Interviewer: The target is a bacterial putative pterin-4-alpha-carbinolamine dehydratase: MTLASEAFDGSKENARQVTETEQADLLKHIPSWQTVLEEGASKLKREYKFKNFVEALAFTNKVGNLAESEDHHPDILLEYGKATVTWWSHNIKGLHRNDFIMAARTDGLYE

The starting minibinder is: DDDDRDYIYILRLSFKYKDKKGNEMEDGMTIEVRLTPGNTKEDRERALELLSEQLKLWIKTVERRNQ

Designer: All structures and binding effects here come from a prediction model, not from experiments.

Interviewer: What does E to D at binder position 24 do?

Designer: Predicted affinity rises, and this becomes the running best. In the second strand, E24 has no lasting target contact, while the shorter D24 grazes target K12. Binder N23 also replaces M25 against that lysine, so a local adjustment may explain the gain.

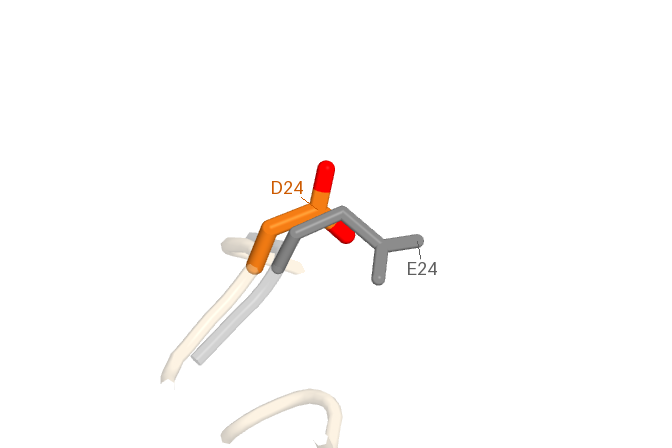
E to D at position 24, with the old side chain gray and the new orange; target residues, blue in close-ups, are too distant to appear. The close-ups each come from a single predicted structure, whose polar contacts are dashed; the description keeps to bonds found in a majority of the models.

Interviewer: And A to I at position 47?

Designer: It ranks far worse. From the binder's helix, A47 just brushes target F53 and L57. Isoleucine presses against F53, but binder N23 and D27 lose packing elsewhere. The branched side chain may be too bulky here.

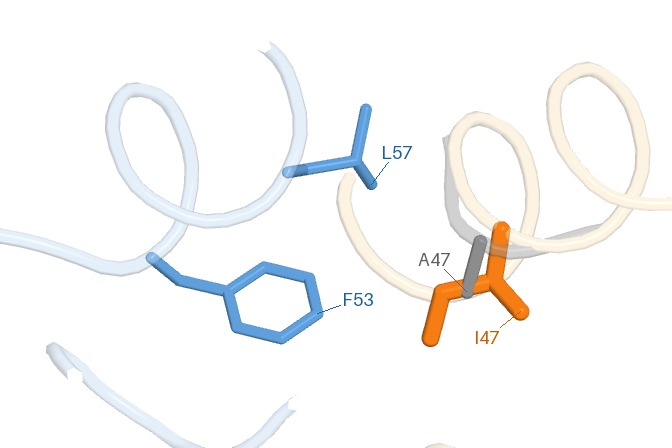
A to I at position 47, with target F53 and L57.

Interviewer: What about D to G at position 19?

Designer: Predicted affinity falls sharply. D19, in the first strand, only skims target K12, and glycine makes no stable contact. The binder shifts, losing the salt bridge from its K21 to target E13. Glycine's flexibility may loosen the strand.

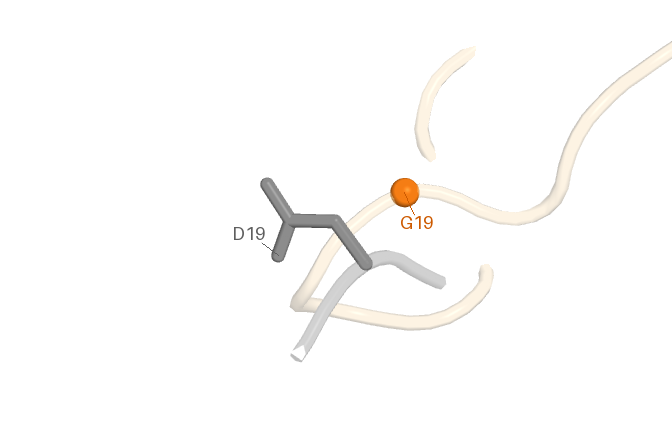
D to G at position 19, with the old binder overlaid on the new pose.

Interviewer: How about K to E at position 21, D to L at 27 and V to L at 33?

Designer: The candidate ranks far worse, with no reliable placement on the target. Binder K21 normally pairs with target E13, D27 hydrogen-bonds to target H73, and V33 rests on target F53 and L78. Charge reversal, a lost hydrogen bond or extra bulk could each contribute.

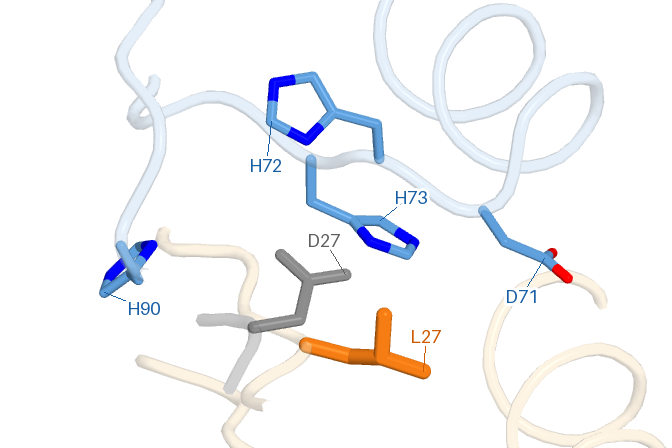
D to L at position 27, overlaid on the earlier pose, with target D71, H72, H73 and H90.

Interviewer: What happens with A to E at position 47?

Designer: Predicted affinity drops steeply, and the model cannot place the binder confidently. Glutamate brings size and charge where alanine borders the target's hydrophobic F53 and L57. Together with isoleucine, this suggests there is little room.

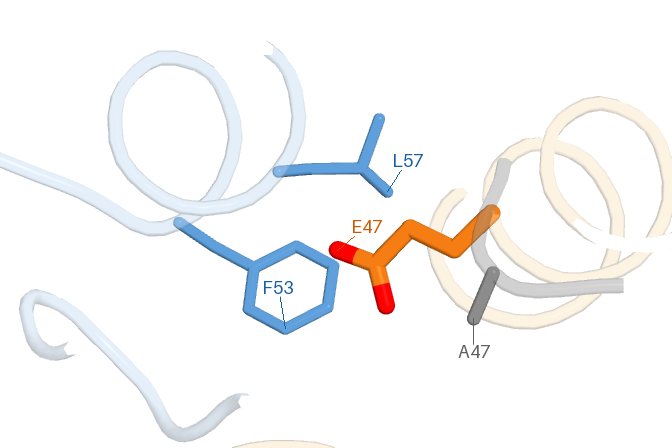
A to E at position 47, overlaid on the earlier pose, with target F53 and L57.

Interviewer: And N to E at position 23?

Designer: That ranks worse. In the second strand, N23 leans on target K12. Glutamate might seem a natural partner for lysine, yet it holds no contact, and binder R65 ends up near K12, where like charges may repel.

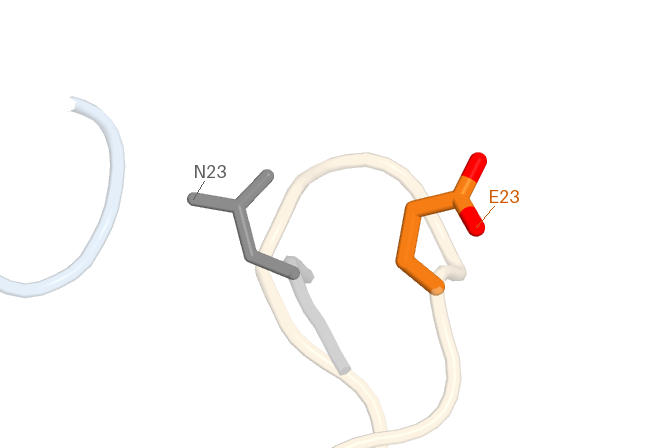
N to E at position 23, with the old binder overlaid on the new pose.

Interviewer: What about G to Y at position 28, I to V at 31 and N to S at 39?

Designer: Predicted affinity falls a long way, leaving no trustworthy pose. Beforehand, binder G28 lies close to target H73, P74 and H90, I31 sits against target I76, and loop residue N39 grazes target F53 and Y80. Tyrosine could crowd the strand, but no mutation is isolated.

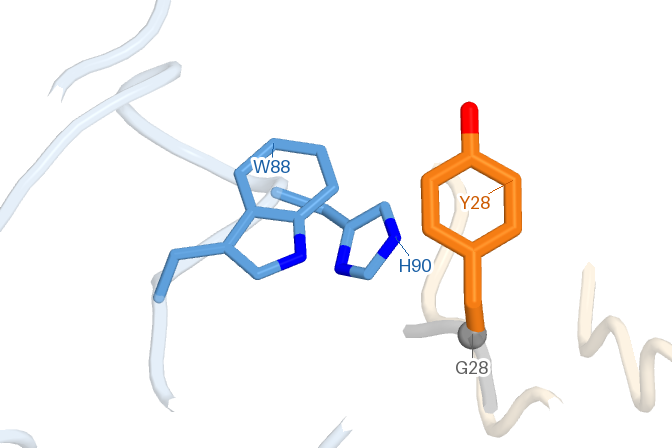
G to Y at position 28, overlaid on the earlier pose, with target W88 and H90.

Interviewer: How about N to D at position 23, A to D at 47 and L to E at 57?

Designer: This ranks far worse, with the binding arrangement uncertain. Acids replace binder N23 by target K12, A47 by target F53, and the binder's L57 against target E68. Charge beside an aromatic ring, or acid facing acid, could be costly, though the effects cannot be separated.

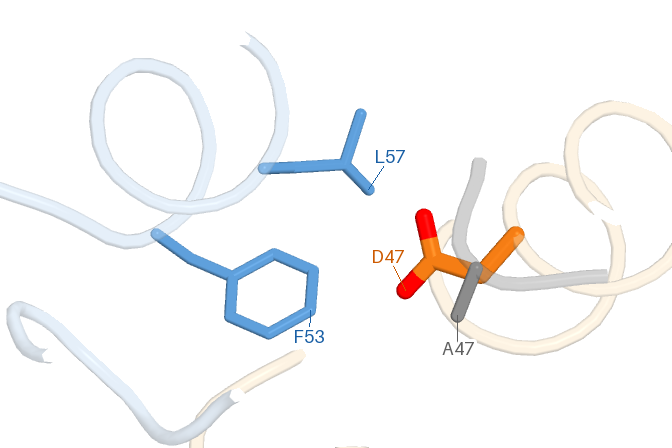
A to D at position 47, overlaid on the earlier pose, with target F53 and L57.

Interviewer: And D to S at position 27, V to Y at 33 and L to K at 57?

Designer: Predicted affinity falls heavily, and no convincing complex emerges. The original residues meet target H73, F53 with L78, and E68, respectively. Lysine could complement E68, but any benefit may be swamped by tyrosine's bulk or the loss of aspartate.

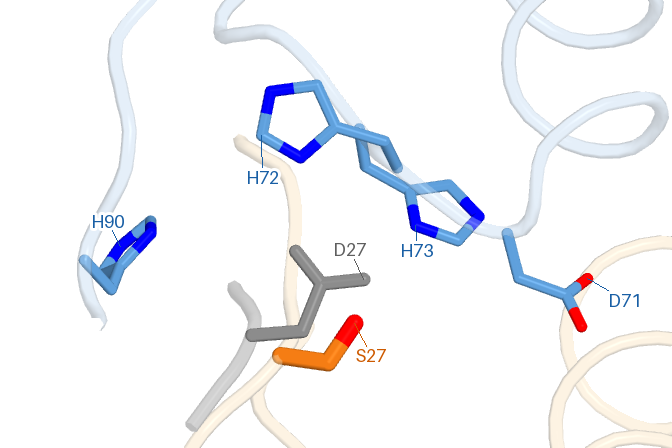
D to S at position 27, overlaid on the earlier pose, with target D71, H72, H73 and H90.

Interviewer: What does G to K at position 38 do?

Designer: It ranks far better and becomes the running best. This loop glycine hardly reaches target Y80, whereas lysine lies against it, and binder A47 settles onto target F53. Lysine's long carbon chain and positive tip both suit an aromatic ring, which may explain the gain.

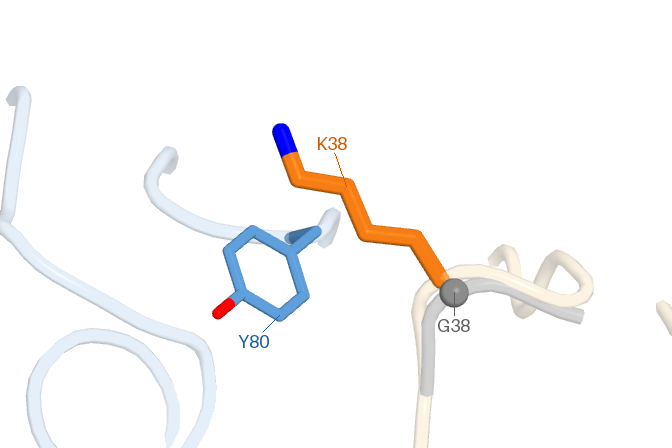
G to K at position 38, with target Y80.

Interviewer: And E to Q at position 26?

Designer: Predicted affinity is essentially unchanged, so E26 stays. Both residues lie against target H90, and the glutamine's backbone also hydrogen-bonds to target N91. Negative charge seems dispensable at this strand position.

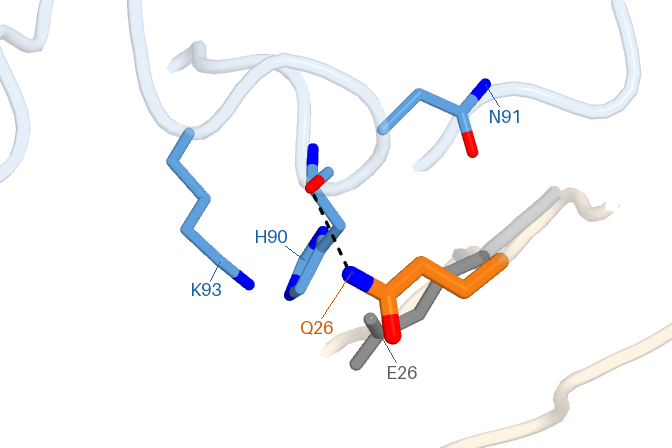
E to Q at position 26, with target H90, N91 and K93.

Interviewer: What about D to Y at position 43?

Designer: The candidate ranks worse. In the helix, D43 touches target F53. Tyrosine reaches both F53 and Y80, but binder K38 and A47 lose their packing on those rings. It apparently displaces useful neighbors.

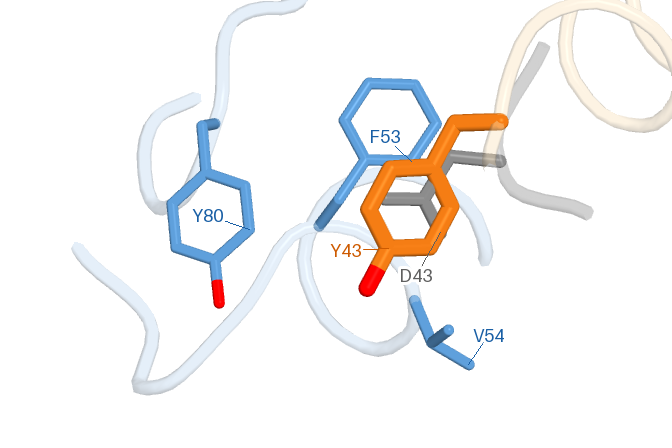
D to Y at position 43, with target F53, V54 and Y80.

Interviewer: How about R to A at position 46, L to F at 50 and R to Y at 65?

Designer: Predicted affinity rises, and all three helix mutations join the running best. Position 46 has only glancing contact before and after. F50 covers target L57, T60 and N61 as leucine does, with a broader side chain. Y65 hydrogen-bonds to target D71, which arginine only brushes. The combination gains although binder Q54 loses its hydrogen bond to target N61, but no single mutation can take the credit.

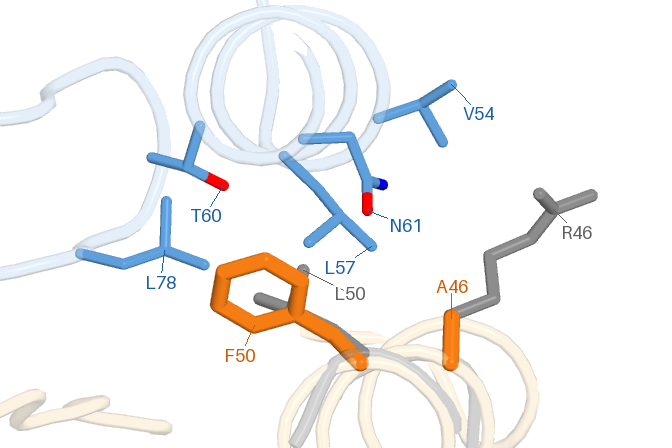
L to F at position 50 and R to A at 46, with target V54, L57, T60, N61 and L78.

Interviewer: And T to I at position 30?

Designer: It ranks about level, so T30 remains. Both residues hydrogen-bond through their backbone to target D75 and I76, and isoleucine adds packing on D75. The backbone probably does the work, and both branched side chains suit a strand.

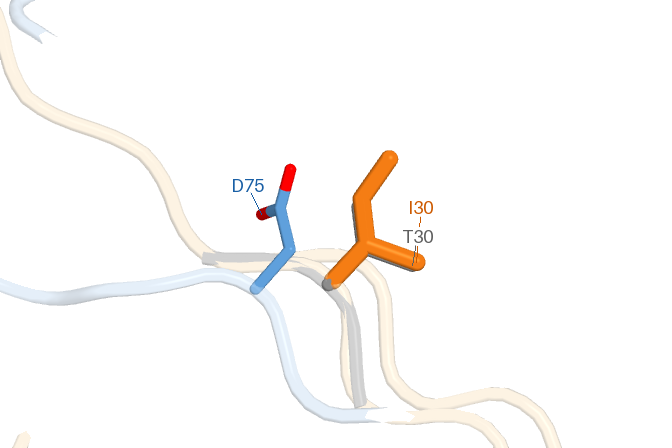
T to I at position 30, with target D75.

Interviewer: What happens with L to R at position 35?

Designer: Predicted affinity falls sharply. L35, in the second strand, nestles against target F53, while arginine finds no lasting partner. This spot seems to need a hydrophobic side chain.

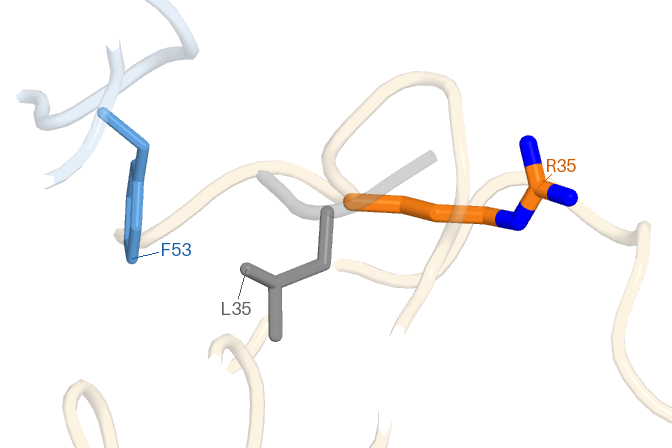
L to R at position 35, with target F53.

Interviewer: And I to M at position 31?

Designer: That ranks worse. Both touch target I76, but with methionine, binder D27 and G28 lose their hydrogen bonds to target H73 and H90. Branched isoleucine may hold the strand in shape better than flexible methionine.

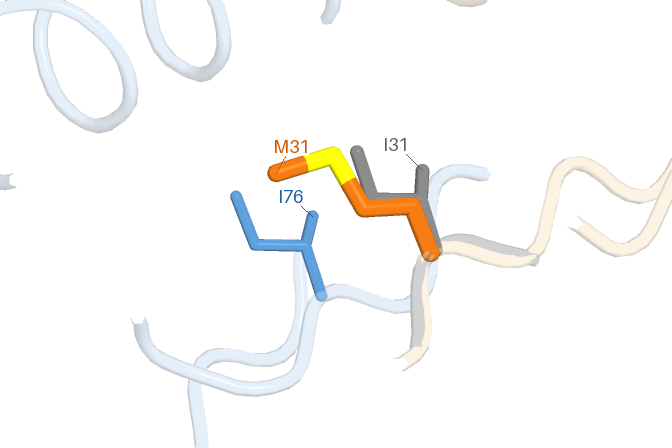
I to M at position 31, with target I76.

Interviewer: Which design comes out best overall?

Designer: The one carrying E to D at position 24, G to K at 38, R to A at 46, L to F at 50 and R to Y at 65. It ranks far better than the start, with a confidently predicted interface: DDDDRDYIYILRLSFKYKDKKGNDMEDGMTIEVRLTPKNTKEDREAALEFLSEQLKLWIKTVERYNQ

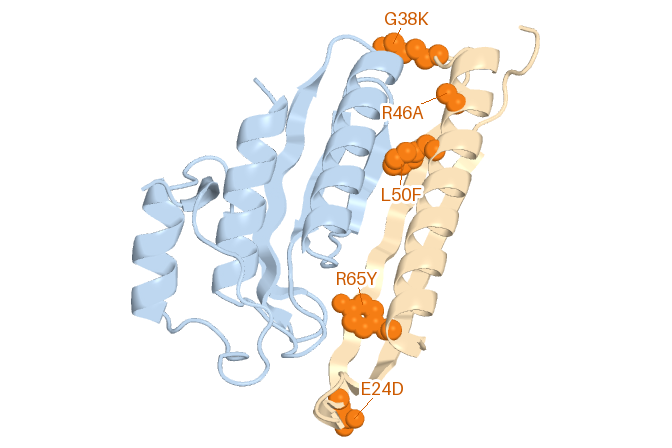
The final complex, with the target pale blue, the binder pale orange and the changed side chains as orange spheres.

Interviewer: What does this target want from a binder?

Designer: The predictions favor a strand whose backbone, at positions 30, 32 and 34, pairs with the target's D75 to L78. Hydrophobic I31, V33 and L35 on that strand cover target I76, L78 and F53. Nearby, they favor small alanine at binder position 47 and lysine at 38 against target Y80.

The best design's helix lays F50 across target L57, T60 and N61, and offers polar T61, R64 and Y65 to target E68 and D71. Binder K21, N23 and D27 engage target E13, K12 and H73, while positions 26 and 30 tolerate similarly shaped replacements.

The predictions argue against extra bulk at binder positions 43 and 47, glutamate at 23 or 47, arginine at 35, methionine at 31 and glycine at 19. A new contact can cost more than it gains when it unsettles existing ones.